# A minibinder against a Rhodocyclales cupin domain

The starting design is a 66-residue minibinder that lays an N-terminal loop and two helices against a cupin domain-containing protein from Rhodocyclales. All structures and binding outcomes here are computed, and none comes from an experiment.

Target sequence: MIFRHNDMHVEHKTGIHDGQGEVSLRYLIERNTHPNLRLLTWMHVAPGASVGLHHHRLETEYYLLLKGAVRVNDNGSISDMHAGDLLQTASGQGHALENIGDETADLLVFVVTHAEHPLNTRSSV

Starting design: NSSSVLYMTKKQFETSMRYDAQMMRRARELLESGEISREEHEALMREIEEMMQNVIEHYKRSQAQQ

Structure prediction before any mutation:
């Protein structure tokens, strides 16, 4: 089955996770469609925009930089990423990201969850 | 004009602690409903406390670097 670009939901955020500027998320699949692949998005980060520092719990998030240049806080270590680089943030770790370039930065973002963990059940409302 | 990615802000720290408190409340609900045992609840609480400690240590390092 082909998921068409124009049918995907796009969410626009200003100041995501108490960051700055504009970030958009294109959901390549709907959120929570799979028990263990919670998120699969194509993220666009405007020049100078950022995703503020936040921590992950009972999941691992990956940022694959496809285009542009970003600076990351990798659980307290500051580093720059270039196209092709992958950031892994495991359970209990935090990260932040800033576009340090003058063009939109493109990232593939996905989250693998600890789906069988009692605190990750979908039964809560 | 400080970069928002260099340091953990107090607001970011408090948001993170709030999520951990929510997880603790959910773990208690599972115990009270009988979905988990007392031993399972104690194990969940230790796991959540470890995640909280990692955030606390991150915040302390961030403050020491400012």
């Amino acid at each position: 089955m082909i998921f068409r670009h124009n049918d995907m939901h796009v969410e626009h955020k200003t100041g995501i996770h108490d960051g700055q500027g504009e970030v958009s998320l294109r959901y390549l699949i709907e959120r929570n469609t799979h028990p263990n692949l919670r998120l699969l998005t194509w993220m666009h980060v405007a020049p100078g925009a950022s995703v503020g520092l936040h921590h992950h719990r009972l999941e691992t998030e990956y940022y694959l930089l496809l285009k542009g240049a970003v600076r990351v806080n990798d659980n307290g270590s500051i580093s720059d990423m270039h196209a092709g680089d992958l950031l892994q943030t495991a359970s209990g770790q935090g990260h932040a990201l800033e576009n340090i370039g003058d063009e939109t930065a493109d990232l593939l973002v996905f989250v693998v969850t600890h789906a069988e963990h009692p605190l990750n059940t979908r039964s809560s409302v | 004009n400080s970069s928002s990615v260099l340091y953990m802000t107090k607001k970011q720290f408090e948001t993170s602690m709030r999520y951990d408190a929510q997880m603790m409340r959910r773990a208690r609900e599972l115990l009270e409903s009988g979905e988990i045992s007392r031993e399972e609840h104690e194990a969940l609480m230790r796991e959540i406390e470890e995640m909280m400690q990692n955030v606390i240590e991150h915040y302390k390092r961030s403050q020491a670097q400012q």

The binder's loop runs along the target's strands, where V5 packs on A96, L97 and E98. In helix 1, S16, Y19, D20 and M23 gather around target R57. Helix 2 passes target H55 and R57, and both helices touch the target's H117–L119 loop.

Every substitution is in the binder. Each round is compared with the baseline, the best design so far.

## The N-terminal loop and helix 1

Round 1. Before I order V5S with D20T, does the pair hurt predicted binding?

Result: Yes, predicted binding suffers, and the baseline stays. S5 gives up valine's packing on the target's strands and hydrogen-bonds to target S50 and L53. T20 loses the salt bridge to target R57, and binder K11 loses its own to target D18. Neutral threonine cannot balance an arginine's charge, which may explain part of the loss.

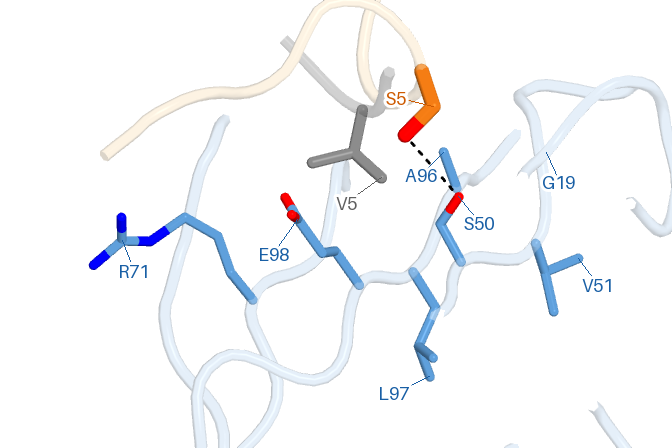
V5S near target S50, A96, L97 and E98, with the old side chain gray, the new one orange and target residues blue. Here and below, any dashes link polar atoms that lie close in one sampled model; a bond that most other predictions lack is treated as absent in the text.

Round 2. Does V5S with R26M lose or gain predicted affinity?

Result: Neither, so the baseline stays. S5 hydrogen-bonds to target E98, while binder L6 takes over the backbone bond to N73 and packs on R71 and V72. M26 packs on target L119, as arginine does. Serine at position 5 is tolerated here, which points to D20T as the likelier cost in round 1.

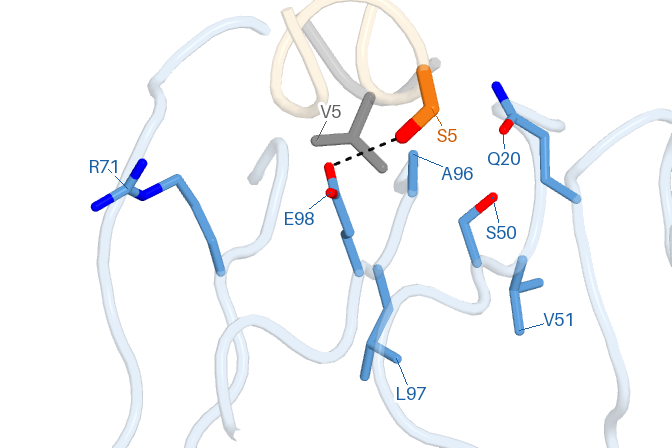
V5S beside target S50, A96, L97 and E98.

## The helices, the H117–L119 loop and the strands

Round 3. Does L44V with V55A enhance predicted binding?

Result: No, it reduces it, and neither is kept. V44 still packs on target L119 and adds H117, but A55 only grazes H55. Both side chains shrink, so thinner hydrophobic packing is a plausible cause. The binder's loop also shifts, with L6 replacing V5 as the partner of target N73.

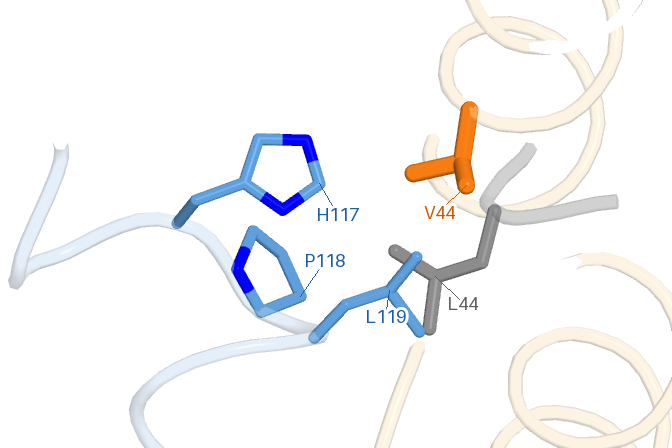
L44V beside target H117, P118 and L119.

Round 4. Is the target predicted to be bound less tightly after Q12I and A27R?

Result: Yes, far less tightly, and the baseline stays. In the baseline, Q12 packs on target L53 and A27 sits at the fringe of L119. The variant cannot be placed reliably on the target, so its contacts offer no explanation. A long, charged arginine might fit poorly where alanine sits, but that is a guess.

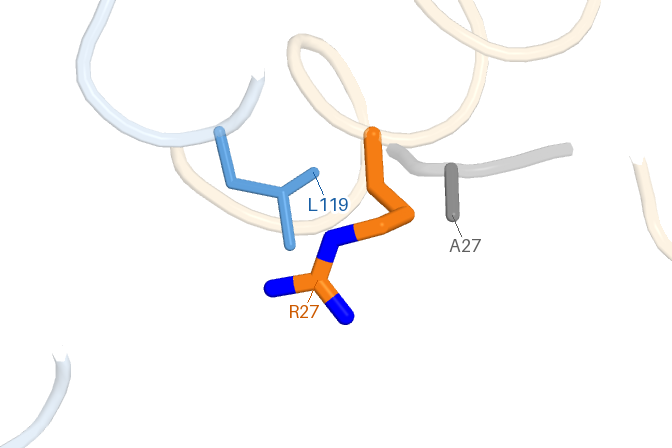
A27R near target L119, with the variant laid onto the earlier design's pose.

Round 5. Does V5L with R26N hurt predicted binding?

Result: Yes, predicted binding suffers, and both are dropped. L5 keeps valine's contacts and extends to target R71 and I78, while the short N26 scarcely reaches L119. Binder T9 and Q12 gain contacts with target D18, but S4 loses its bond to S50 and H58 leaves G76. Added contacts evidently do not guarantee a gain.

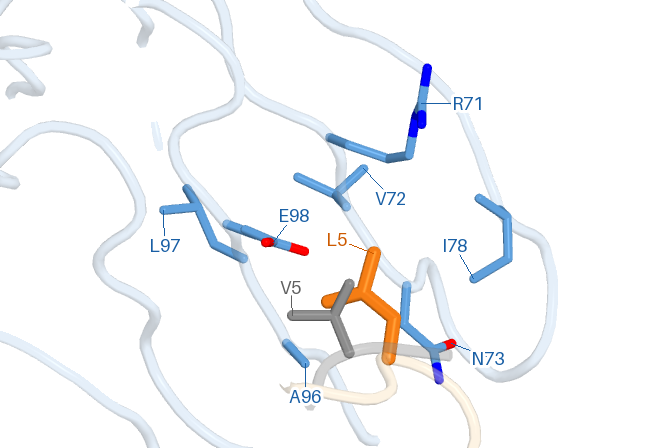
V5L among target R71, N73, I78, A96, L97 and E98.

Round 6. Do M8H, A27F, L44W and N54S together lose or gain predicted affinity?

Result: They lose a great deal, and the baseline stands. In the baseline, M8 packs on target L53, L44 packs on L119, and A27 and N54 brush L119 and G92 respectively. The variant has no dependable docked arrangement. Two large aromatics near target L119 could crowd that loop, although no substitution is tested alone.

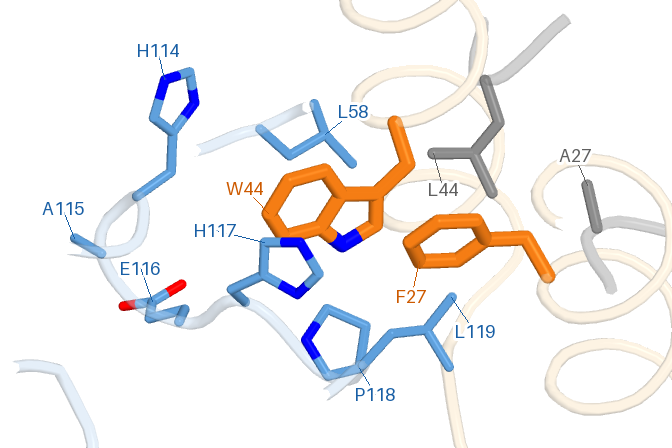
L44W and A27F near target H117, P118 and L119.

## Helix 2 and the surface around H55 and R57

Round 7. Do E47M, M51R, V55A and R61G together enhance predicted binding?

Result: No, they reduce it sharply, and none is kept. In the baseline, E47 hydrogen-bonds to target H117, M51 packs on R57, V55 packs on H55, and R61 skims N75. The variant's placement is too uncertain to read. Possible causes include a positive charge beside target R57, the missing glutamate, and glycine's tendency to loosen a helix.

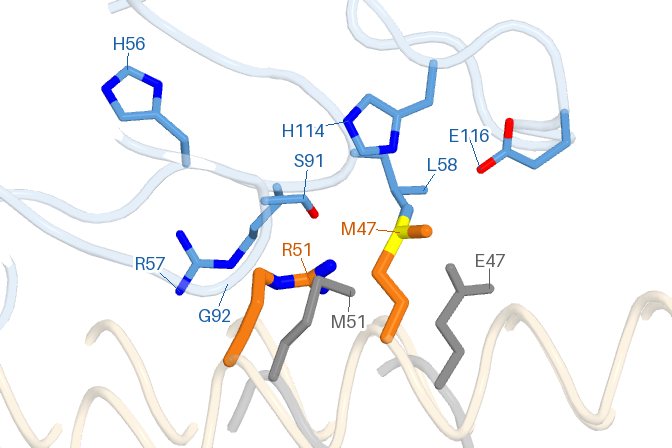
M51R and E47M near target R57, L58, S91 and G92.

Round 8. Is the target predicted to be bound less tightly after Y7L and M51Y?

Result: No, more tightly, and this variant becomes the baseline. Y51 keeps methionine's packing on target R57, adds L58 and G92, and hydrogen-bonds to S91. A flat ring with a polar tip seems well suited to this mixed surface. L7 only brushes target N73 and I78, where Y7 has no lasting contact. Binder L6 takes over the bond to N73, but that also happens in variants that do not improve. M51Y is therefore the likelier contributor, though it is not isolated.

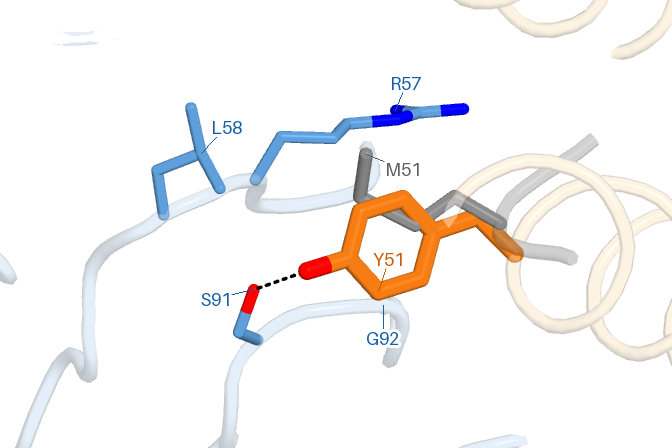
M51Y beside target R57, L58, S91 and G92.

Round 9. Does R26E with H58M hurt predicted binding?

Result: No, it is essentially neutral, and the baseline stays. M58 trades histidine's hydrogen bonds to target H55, N73 and G76 for packing on H55, and still covers L53, N75, G76 and G94. E26 has only glancing contact with target L119 and R122, and binder I48 also leaves L119. Gains and losses may cancel.

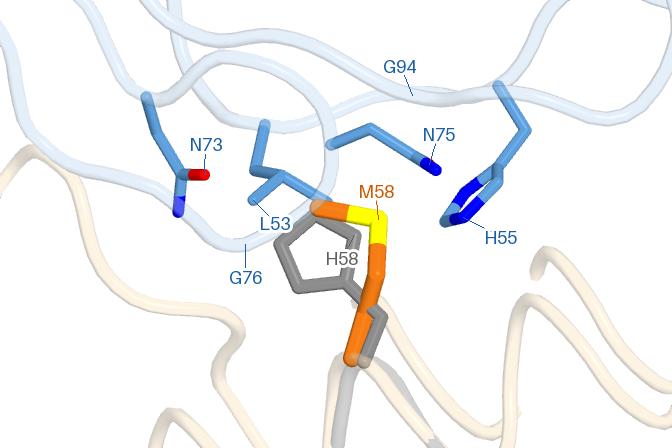
H58M among target L53, H55, N73, N75, G76 and G94.

Round 10. Does T9S with H58M lose or gain predicted affinity?

Result: It gains, and both substitutions enter the baseline. M58 again replaces hydrogen bonds with packing, here on target L53, H55, N75 and G76. Neither T9 nor S9 holds a steady contact, and binder Q12 and R61 lose packing on target L53 and G76 respectively. Flexible methionine may fit this patch well, with R26E masking the benefit in round 9, but the contacts do not settle the cause.

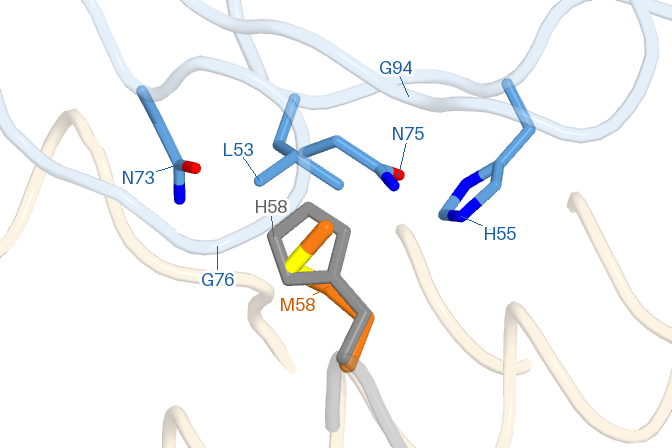
H58M beside target L53, H55, N75 and G76.

Round 11. Does M8T with R61S enhance predicted binding?

Result: No, it reduces it, so the baseline stays. T8 still packs on target L53, while S61 loses arginine's faint contact with N75 and G76. Binder Q12 and N54 gain contacts, but S16 loses its backbone bond to target R57, I48 leaves L119, and M58 leaves G76. The cost may lie in this wider loosening.

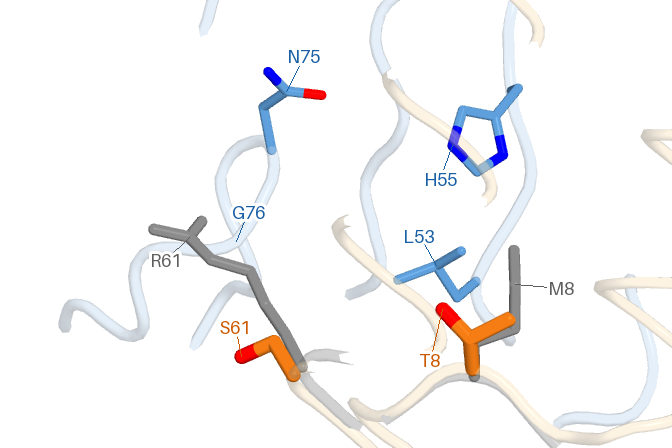
M8T and R61S near target L53, H55, N75 and G76.

## From the N-terminal loop to the rim of the site

Round 12. Is the target predicted to be bound less tightly after S2I, Q12N, S16D and E35Q?

Result: No, more tightly, and all four join the baseline. D16 keeps serine's backbone bond to target R57, adds a salt bridge to it and hydrogen bonds to H55, and packs on both. A carboxylate is a natural partner for this arginine and histidine. N12 keeps glutamine's bond to the backbone of target H17 and adds one to that of L53.

I2 packs on target I78, whereas S2 only skirts E98, and position 35 stays clear of the target. Binder M8 now reaches target H55, and S9 bonds to D18. D16 has the clearest chemical case, but the gain belongs to the group.

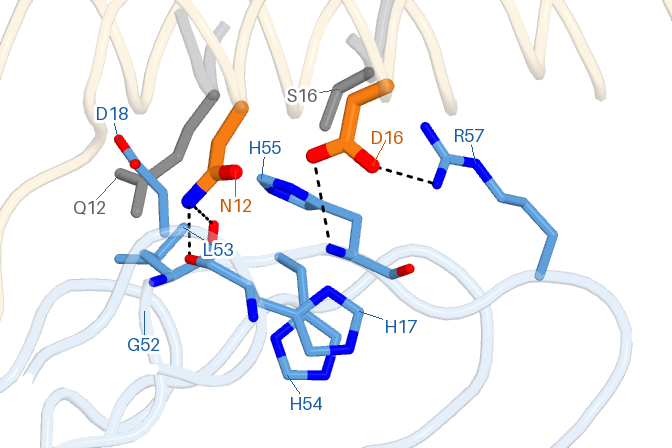
S16D and Q12N beside target H17, D18, L53, H55 and R57.

Round 13. Does L6Y with S9N hurt predicted binding?

Result: Yes, predicted binding suffers, and neither is kept. N9 preserves the hydrogen bond to target D18. Y6 gains a hydrogen bond to target E98 and packing on N73, but loses leucine's packing on A96 and L97, and binder V5 leaves target Q20. Leucine probably fits this hydrophobic patch better than a rigid ring does.

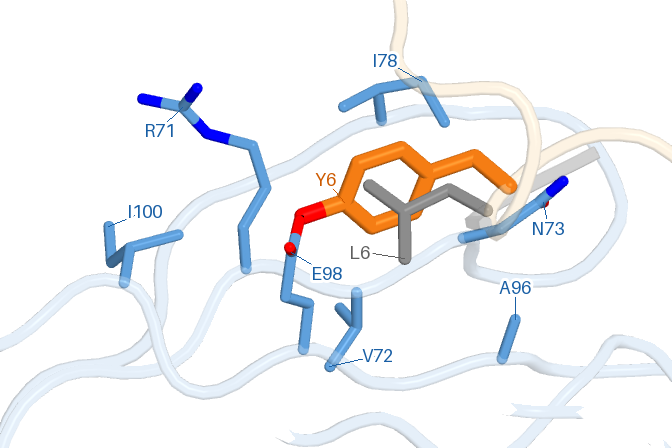
L6Y among target R71, V72, N73, I78, A96 and E98.

Round 14. Does A27D with I36L lose or gain predicted affinity?

Result: Neither, and the baseline stays. D27, like alanine, only grazes target L119. L36 brushes target P118 and R122, where I36 has no lasting contact, and binder L30 gains packing on S124. These peripheral contacts seem to count for little. Position 27 accepts a small charged residue here, so size may be the concern in rounds 4 and 6.

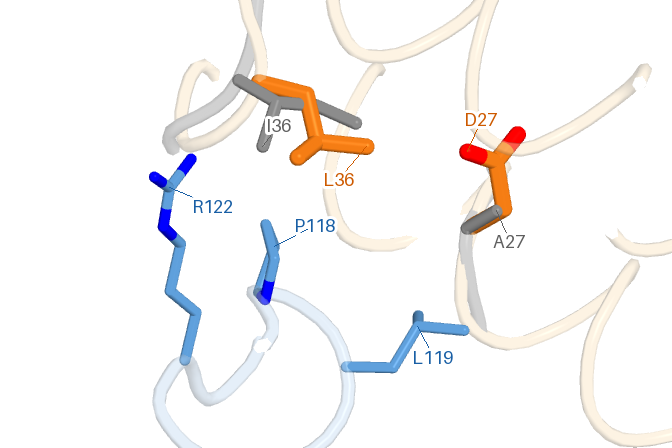
I36L and A27D near target P118, L119 and R122.

Round 15. Does D16E with R26M enhance predicted binding?

Result: No, predicted binding is about the same, and the baseline stays. E16 retains the salt bridge to target R57 and the bond to H55's backbone. It gains packing on H54 but loses packing on R57 and the bond to H55's side chain. M26 packs on target S123 instead of L119, and binder M8, S9 and N12 shed contacts. Negative charge at position 16 may matter more than exact length.

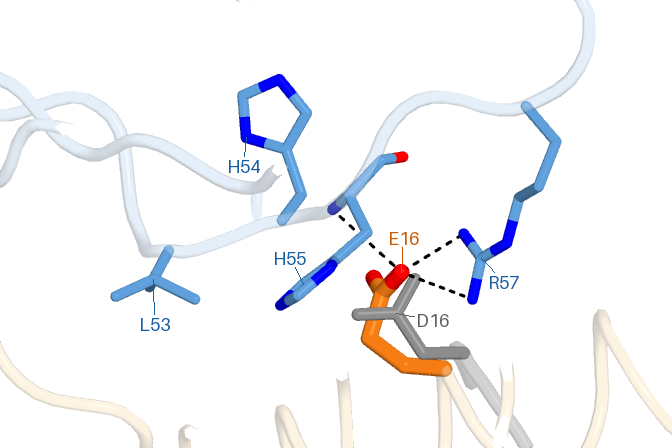
D16E beside target L53, H54, H55 and R57.

Round 16. Is the target predicted to be bound less tightly after V5T, R26L, L44M and M58W?

Result: Yes, far less tightly, and all are dropped. T5 trades packing on target S50 and E98 for a hydrogen bond to E98. L26 still packs on target L119, and M44 extends from L119 to H117 and P118. W58 loses target L53, while binder D16 loses its packing on H55 and backbone bond to R57. Bulky tryptophan may disturb this central patch, but its share is unknown.

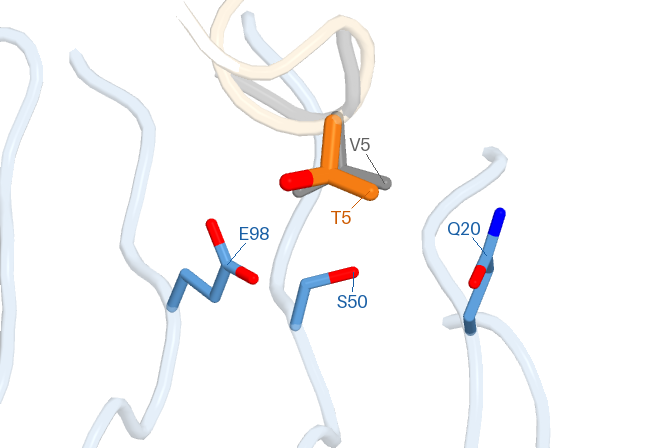
V5T beside target Q20, S50 and E98.

## What the target wants from a binder

The best design is the baseline from round 12, carrying S2I, Y7L, T9S, Q12N, S16D, E35Q, M51Y and H58M. Its modelled interface is confident, and it is predicted to bind far better than the starting design.

Final design: NISSVLLMSKKNFETDMRYDAQMMRRARELLESGQISREEHEALMREIEEYMQNVIEMYKRSQAQQ

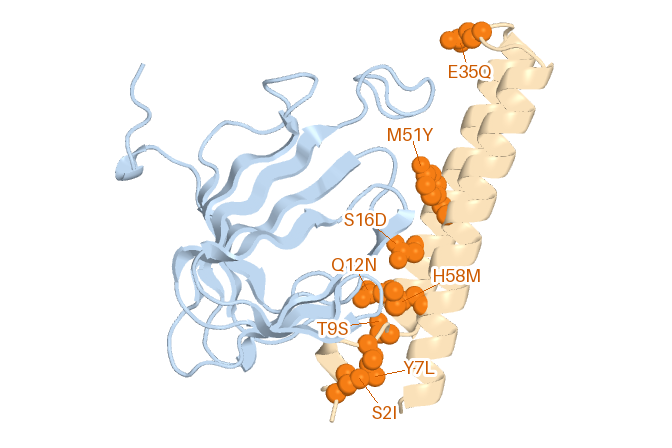
The final complex, with the target pale blue, the binder pale orange and side chains that differ from the start as orange spheres.

Around target H55 and R57, the predictions favor acidic residues at binder positions 16 and 20, flanked by packing from Y19, M23 and V55. They favor tyrosine at 51, reaching target L58, S91 and G92, and methionine at 58, across target L53, H55, N75 and G76.

On the target's strands, they favor aliphatic side chains at binder positions 2 and 6, with leucine at 6 bonded through its backbone to target N73. Small polar residues at binder 9 and 12 suit target D18 and the nearby backbone. At the other end, binder E47 bonds to target H117, and L44 and I48 cover L119. Binder positions 26, 35 and 36 appear more forgiving.

The predictions disfavor variants that remove the acid at binder position 20, put arginine at 51, shrink 55 to alanine, or add bulk at 6, 27, 44 or 58. Each of these appears only alongside other substitutions, so the cautions remain inferences.